Tuning a minibinder against a glutaredoxin family protein

The binder covers a patch of loops and helices on a glutaredoxin family protein from Micrococcales. The patch includes a neighboring histidine and leucine, a loop carrying a tryptophan and an arginine, and a stretch where glutamates lie among aliphatic side chains. All structures and outcomes here are computed by a predictive model rather than measured, and real binding may differ.

Target sequence: MEAHDSANGPGRKPTVELLTSPGCHLCDQARIDLASVTDPLGITVHEINVEDHLDLLKQHAEEIPVVRIDGVPRDFWRVDTVRISRILRGILEGHDPEEG

Starting binder, 85 residues: SPEIEAEIEEELYRLMREFLEYMRSKGAKQSKEEYVELIEEFMKENGYDLDEEFWNEFREKAKKKISAANAFADVWIEYKLRKAQ

Computed backbone of the complex, before any changes:
């Protein structure tokens, strides 16, 4: 029961996941680039080896590495650090990610 | 330099898309044997070649890759790293 729910709610920490495969050069670069965005924001990246998750492998094999934010794929192959940073900062501030 | 690295990255993504189109035009179903042969063929046709040791290493590593796109990206990056040496 959410007796004290405000209309927009305060900001929260998003869940950030990096879907990877072992030995993947693009994944190594994406890990570095994503950390450059998430570390300053205090956000932990959860790396998921898709070889341990058949559903993710079937869904994303041609797109690895994939960045997911709150379960939504936001980037593949490379990390657009500017756009990802904007999305994450907006969530931390209680805003919906939106287009300008 | 950063400008050179950015150009190399954009080249990689363009080539990844072109390679996947190439595979599609060949009717490939992404069996590991098929895409390994097609990657080597595509790279050599585009002037990205080294020596037989490099290609033997690629063939072994490619068997463990999850997809053709992933295998192509890795071998092309490895090629570029060795050419930079």
């Amino acid at each position: 029961m959410e007796a004290h729910d405000s209309a927009n709610g305060p900001g929260r920490k998003p869940t950030v996941e990096l879907l990877t495969s072992p030995g993947c050069h693009l994944c190594d670069q994406a890990r570095i680039d994503l950390a450059s965005v998430t570390d300053p924001l205090g956000i932990t990246v959860h790396e998921i080896n898709v070889e341990d998750h058949l559903d993710l492998l079937k869904q994303h094999a041609e797109e690895i590495p994939v960045v997911r934010i709150d379960g939504v794929p936001r980037d593949f192959w490379r990390v657009d650090t500017v756009r990802i940073s904007r999305i994450l900062r907006g969530i931390l501030e209680g805003h919906d990610p939106e287009e300008g | 330099s950063p400008e050179i690295e950015a150009e190399i990255e954009e080249e990689l993504y363009r080539l990844m898309r072109e390679f996947l189109e190439y595979m599609r035009s060949k009717g490939a179903k992404q069996s590991k044997e098929e895409y390994v042969e097609l990657i080597e063929e595509f790279m050599k046709e585009n002037g990205y070649d080294l020596d037989e040791e490099f290609w033997n290493e690629f063939r072994e590593k490619a068997k463990k890759k999850i997809s053709a796109a992933n295998a192509f990206a890795d071998v092309w990056i490895e090629y570029k790293l060795r050419k930079a040496q």

At the start, the binder's first helix lays Y13, M16, R17 and L20 against target W77, while its E10 forms a salt bridge with target R78. A binder loop holding K65, I66 and S67 adds hydrogen bonds and nonpolar contacts, and the fourth helix meets target H25, L26 and E62. Each mutant is made from the best design so far, the incumbent, and compared with it. Swaps always refer to the binder, and only a mutant predicted to bind better replaces the incumbent.

Following I66W, predicted binding to the target is greatly reduced. The loop isoleucine nestles among target S21, E51, L57, A61 and I64. With tryptophan there, the binder cannot be placed reliably, which suggests that the rigid double ring is too bulky for this space.

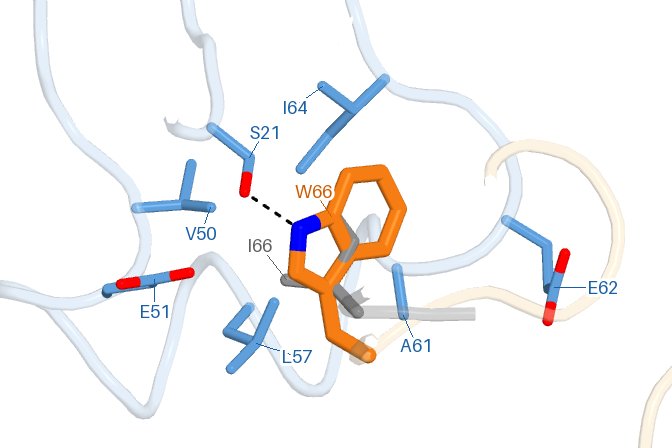
I66W is shown with the old side chain in gray, the new one in orange, and target residues including E51, L57 and I64 in blue. Each close-up shows one of several predicted models, with close polar atoms joined by dashes; the discussion ignores those that don't recur across predictions.

In this model, L12M/K65I/A73W/D74L appears to leave the binder worse at binding the target. Originally, binder K65 and D74 hydrogen-bond to the backbone of target G23 and H25, respectively, while binder A73 rests on target L26 and binder L12 only grazes it. The mutant's placement is uncertain. Crowding at 73 or lost polarity at 74 could be responsible, but the swaps cannot be judged separately.

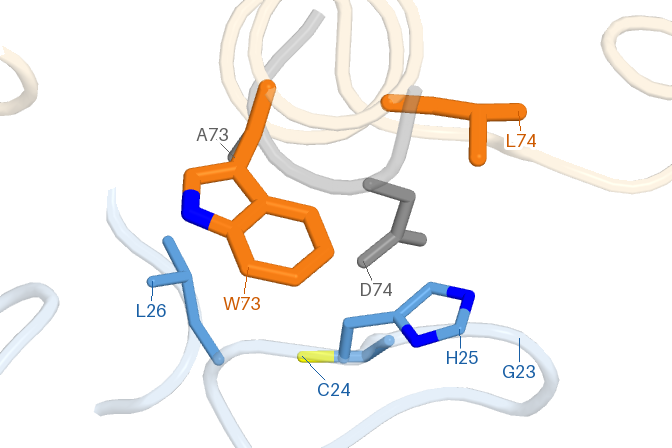
D74L and A73W are shown with target G23, C24, H25 and L26.

Relative to the incumbent, Y13F is predicted to bind worse. The tyrosine on the first helix lies against target W77 and R78, and phenylalanine lacks only its hydroxyl. That polar tip may suit the arginine's surroundings, though the mutant yields no dependable structure to confirm this.

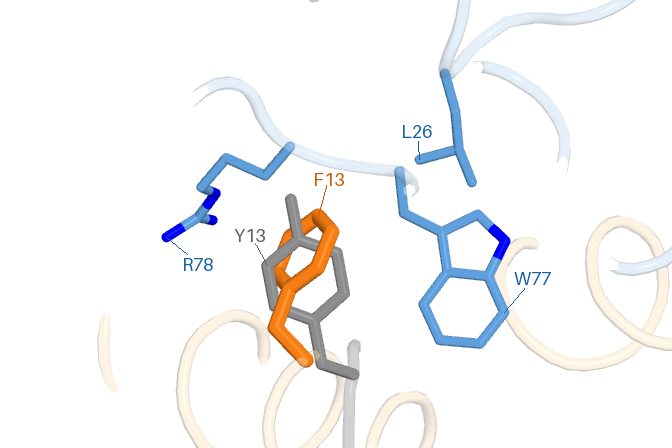
Y13F is shown with target L26, W77 and R78.

The binder bearing L12A/Y13F/I66M/A69L is expected to stick to the target far less well than the incumbent. It repeats the unfavorable Y13F, shortens a side chain that grazes target L26, reshapes the loop's nonpolar residue and enlarges binder A69, whose backbone bonds to target E62. No trustworthy arrangement emerges, so each swap's share of the loss is unclear.

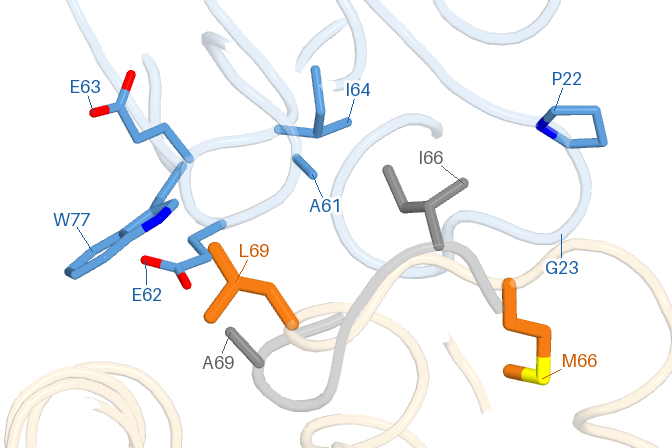
I66M and A69L are shown with target residues including A61, E62, I64 and W77.

Against the incumbent, the R17E mutant wins on predicted affinity by a wide margin. Both side chains reach target W77 from the first helix, so that contact does not explain the gain. Elsewhere, binder Y13 picks up target L26 and binder Q30 picks up target E62. Reversing the charge may help because W77 adjoins the positive target R78. R17E is carried forward.

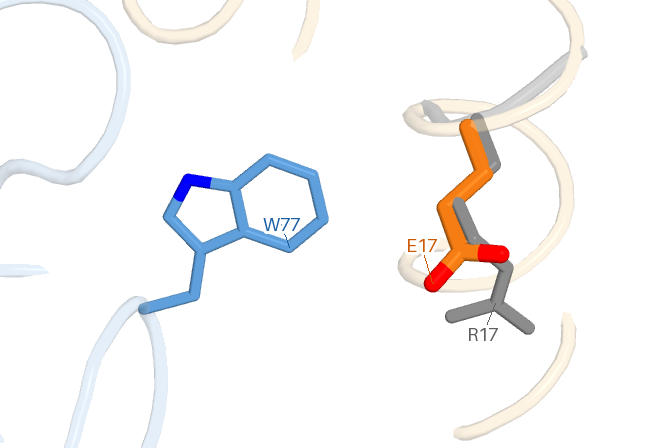
R17E is shown with target W77.

Following E17Q/E78P, modelled binding drops sharply. Binder position 17 lets go of target W77, and binder position 78, in the fourth helix, loses a hydrogen bond to target H25. The whole binder shifts, breaking its E10 salt bridge with target R78 and bringing its L20 onto target F76. Proline tends to disrupt helices, but the lost charge at 17 may also matter.

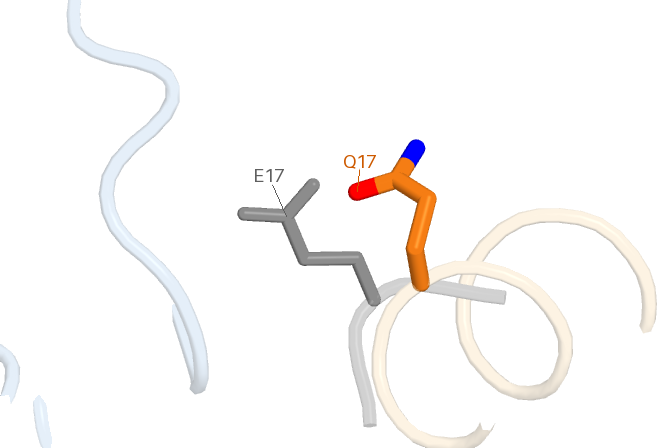
E17Q is shown with the old binder laid onto the new pose and no target residue near enough to draw.

In this model, E9Y/L20A appears to leave the binder better at binding the target. On the first helix, E9 has no lasting partner, whereas tyrosine reaches target L26 and Q29. Alanine at 20 still touches target W77, although binder Y13 and E17 no longer do. Target E62 trades a hydrogen bond from binder Q30 for one from binder S67, and also meets binder Y35. The added contact surface at 9 plausibly helps, but neither swap is isolated. Both are kept.

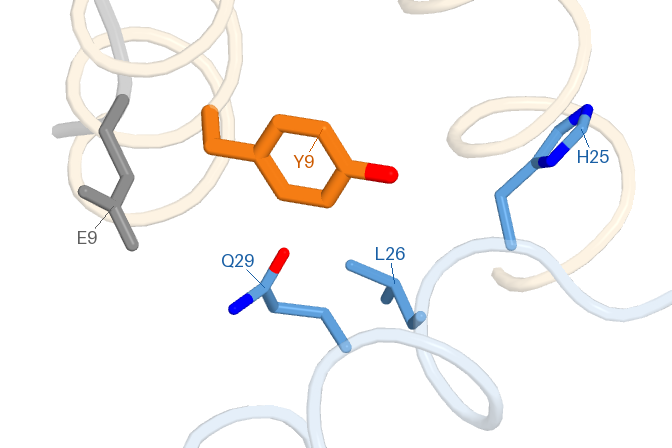
E9Y is shown with target H25, L26 and Q29.

Relative to the incumbent, Y35L is expected to bind worse. The tyrosine on the second helix leans against target E62, which leucine fails to reach steadily here. Hydrogen bonds from binder S67 and A68 to E62 also disappear. Although contacts form elsewhere, the looser hold on this glutamate may account for the loss.

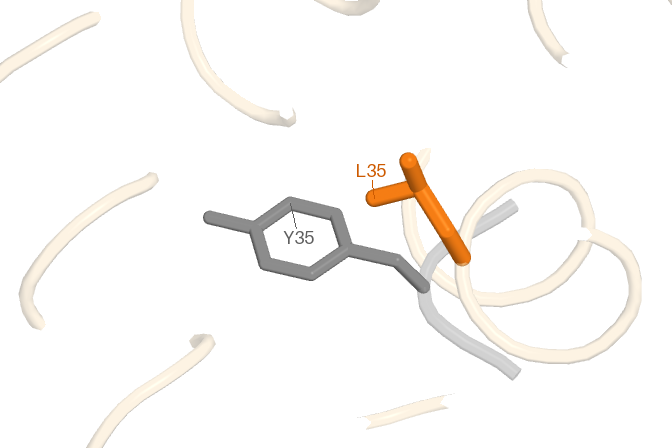
Y35L is shown with the old binder laid onto the new pose and no target residue within drawing range.

The binder bearing S67H/D74Q is predicted to stick far less well than the incumbent. The loop serine hydrogen-bonds to target E62 and the backbone of target A61, while the aspartate bonds to the backbone of target H25. Both replacements are polar but longer, and may not fit such close partnerships. The mutant finds no convincing position, so this remains a guess.

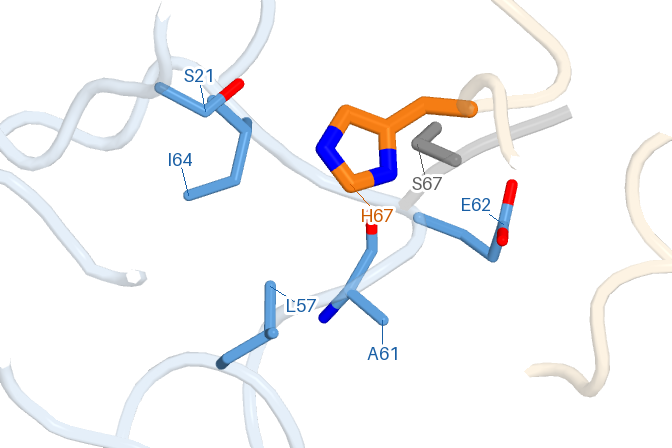
S67H is shown with target S21, L57, A61, E62 and I64.

Against the incumbent, the Y13D mutant loses heavily on computed affinity. Tyrosine spans target L26 and R78. Aspartate forms a salt bridge with that arginine but leaves the leucine, and the binder shifts. Binder E10 loses its own salt bridge, and binder Y9 comes off target L26 and Q29. One attractive charge pair apparently cannot repay the loss of the ring and the surrounding contacts.

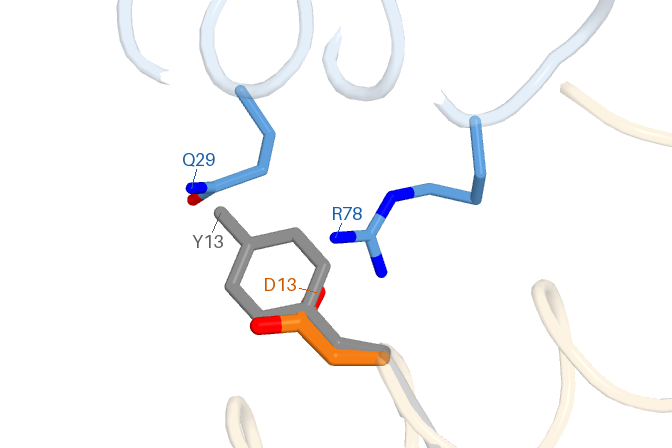
Y13D is shown with target Q29 and R78, with the old binder laid onto the new pose.

Following E21V/Y35L/I66V/A69I, predicted binding is enhanced. Isoleucine at 69, early in the fourth helix, keeps the backbone bond to target E62 and adds packing against target E62 and W77. Valine at 66 retains target E51 and L57, and binder position 21 stays off the interface. Leucine at 35 now does reach E62, so its effect seems to depend on the rest of the binder. The extra packing at 69 is a plausible but unproven contributor. All four swaps enter the incumbent.

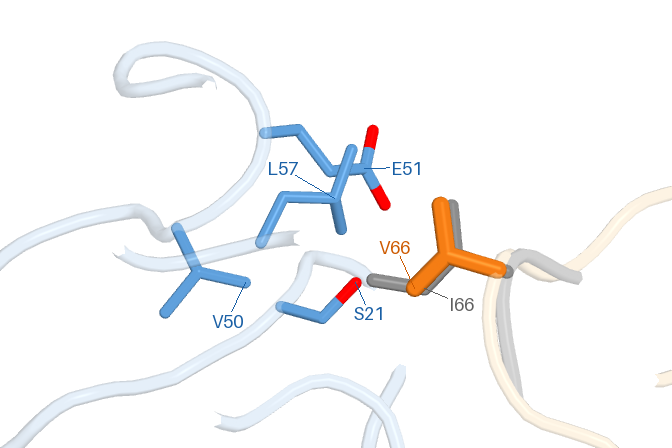
I66V is shown with target S21, V50, E51 and L57.

In this model, I69V appears to leave the binder no better or worse at binding the target. The shorter valine gives up packing against target E62 but preserves the backbone bond to it and the contact with target W77. Either branched side chain seems sufficient here, and the incumbent keeps isoleucine.

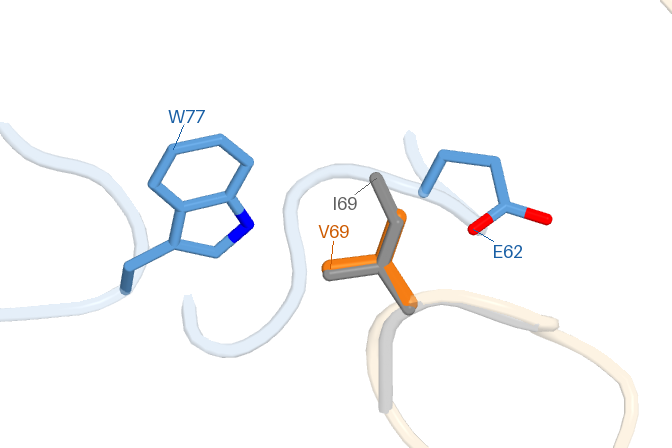
I69V is shown with target E62 and W77.

Relative to the incumbent, Y9R is expected to bind about the same. Arginine stays against target Q29 and adds a hydrogen bond to it, but loses the tyrosine's contact with target L26. Binder L12 now meets that leucine, so the gains and losses may cancel. Tyrosine stays.

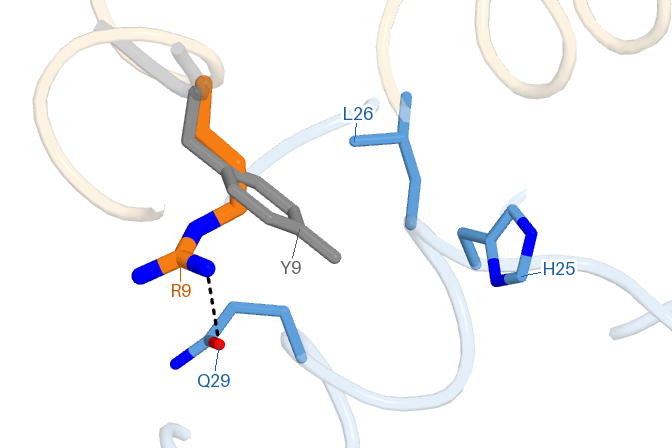
Y9R is shown with target H25, L26 and Q29.

The binder bearing A73I is predicted to stick much more weakly than the incumbent. Alanine and isoleucine both touch target L26 from the fourth helix, so the contacts alone do not explain the drop. The helix may lie so close to the target here that a larger, branched side chain strains the fit.

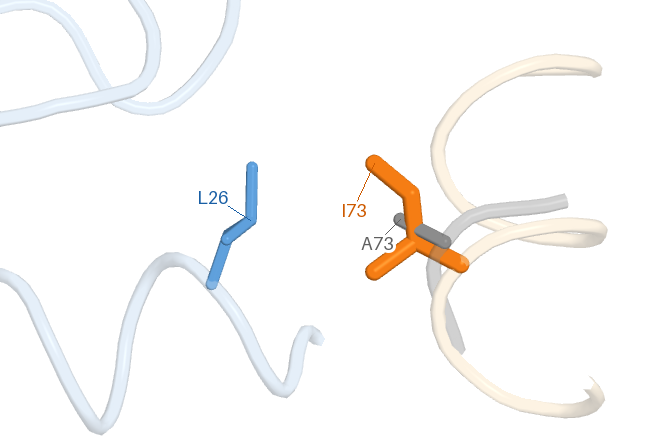
A73I is shown with target L26.

Against the incumbent, the L35Y mutant ties on modelled affinity. Both residues lean on target E62 in this background. Tyrosine's earlier advantage has gone, perhaps because leucine now makes the contact it previously missed. The incumbent retains leucine.

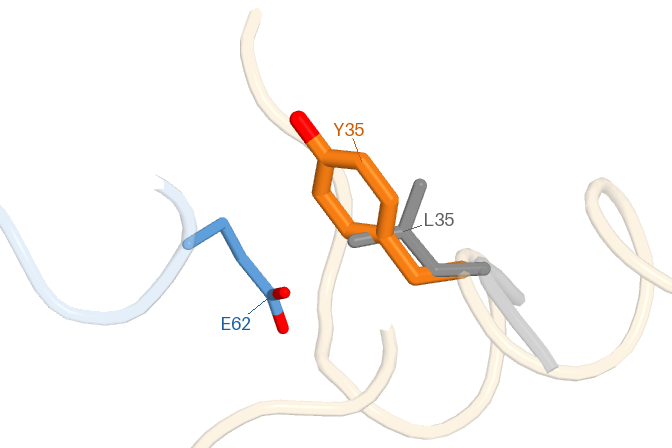
L35Y is shown with target E62.

Following V66M, computed binding is essentially unaltered. Methionine rests against target E51 and L57 just as valine does. Its flexible chain can presumably adapt to a space where tryptophan's rigid rings cannot. Valine remains in the loop.

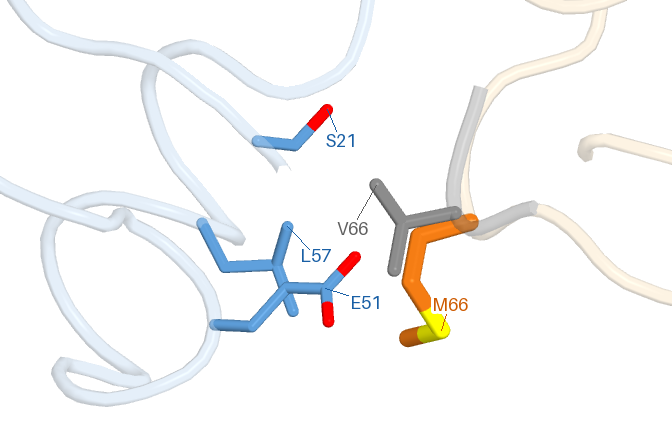
V66M is shown with target S21, E51 and L57.

In this model, Y13D/I69N/D74K/E78H appears to leave the binder far worse at binding the target. Y13D is already costly alone, and asparagine puts a polar group where isoleucine meets target W77. The other swaps remove both acidic side chains that hydrogen-bond with target H25. Any of these could hurt, and without a reliable structure for the mutant their effects remain tangled.

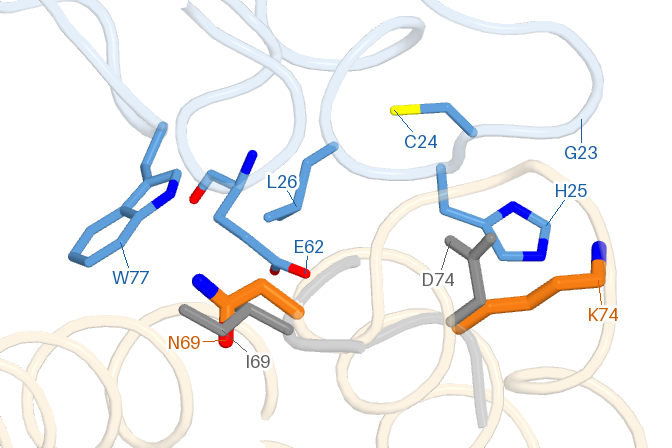
D74K and I69N are shown with target residues including H25, E62 and W77, with the mutant laid onto the earlier design's pose.

Relative to the incumbent, D74Q is predicted to bind worse. Glutamine still lies against target H25 but loses the aspartate's hydrogen bond to its backbone. Nearby, binder N70 exchanges packing on target I64 for a bond to that residue's backbone. A short, negatively charged side chain probably suits the H25 backbone better than a longer, neutral one.

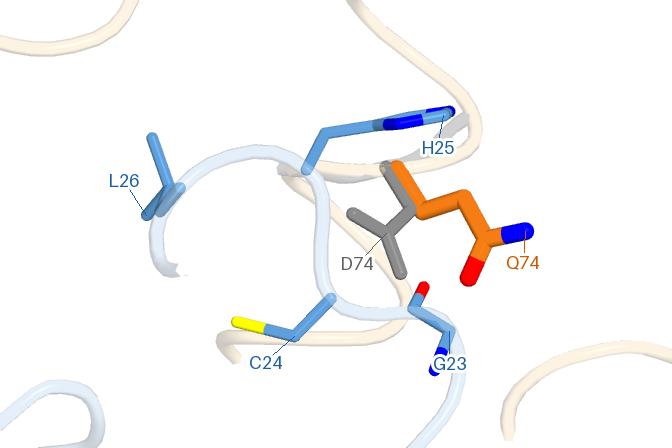
D74Q is shown with target G23, C24, H25 and L26.

The best design overall carries E9Y/R17E/L20A/E21V/Y35L/I66V/A69I. It is predicted to bind far better than the starting binder, and its interface is modelled with confidence.

Final binder: SPEIEAEIYEELYRLMEEFAVYMRSKGAKQSKEELVELIEEFMKENGYDLDEEFWNEFREKAKKKVSAINAFADVWIEYKLRKAQ

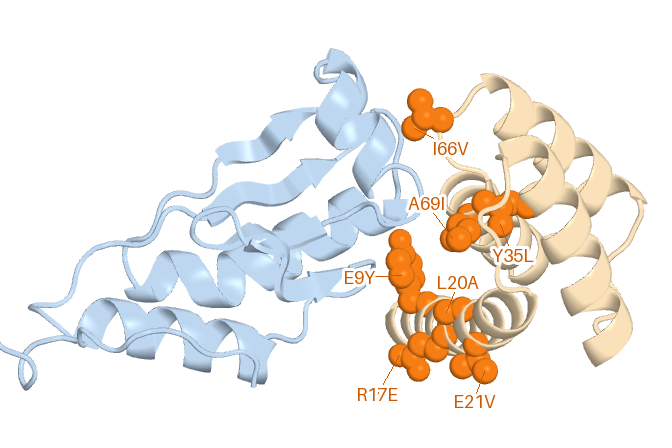
The final complex is shown with the target in pale blue, the binder in pale orange, and side chains that differ from the start as orange spheres.

The predictions favor a first helix that covers target L26, W77 and R78. Binder E10 supplies the salt bridge, M16 and A20 provide nonpolar contact, and position 13 does better with tyrosine than with phenylalanine or aspartate. Glutamate is strongly preferred to arginine at 17, even though it ends up with no steady target contact. Position 9 can meet target Q29 with either tyrosine or arginine.

In and around the binder loop, the predictions favor an aliphatic or flexible nonpolar residue at 66, facing target E51 and L57. Target E62 is held by hydrogen bonds from binder S67 and the backbone of binder positions 68 and 69, with leucine or tyrosine at 35 alongside in the final background. Isoleucine or valine at 69 reaches target W77. Farther along the fourth helix, the favored pattern is a small alanine at 73 against target L26, with aspartate at 74 and glutamate at 78 bonding to target H25.

The swaps to avoid, according to the model, are tryptophan at 66, added bulk at 73, loss of the tyrosine at 13 and replacement of the aspartate at 74. Histidine at 67 and proline at 78 are also suspect, though each appears only in company with another swap.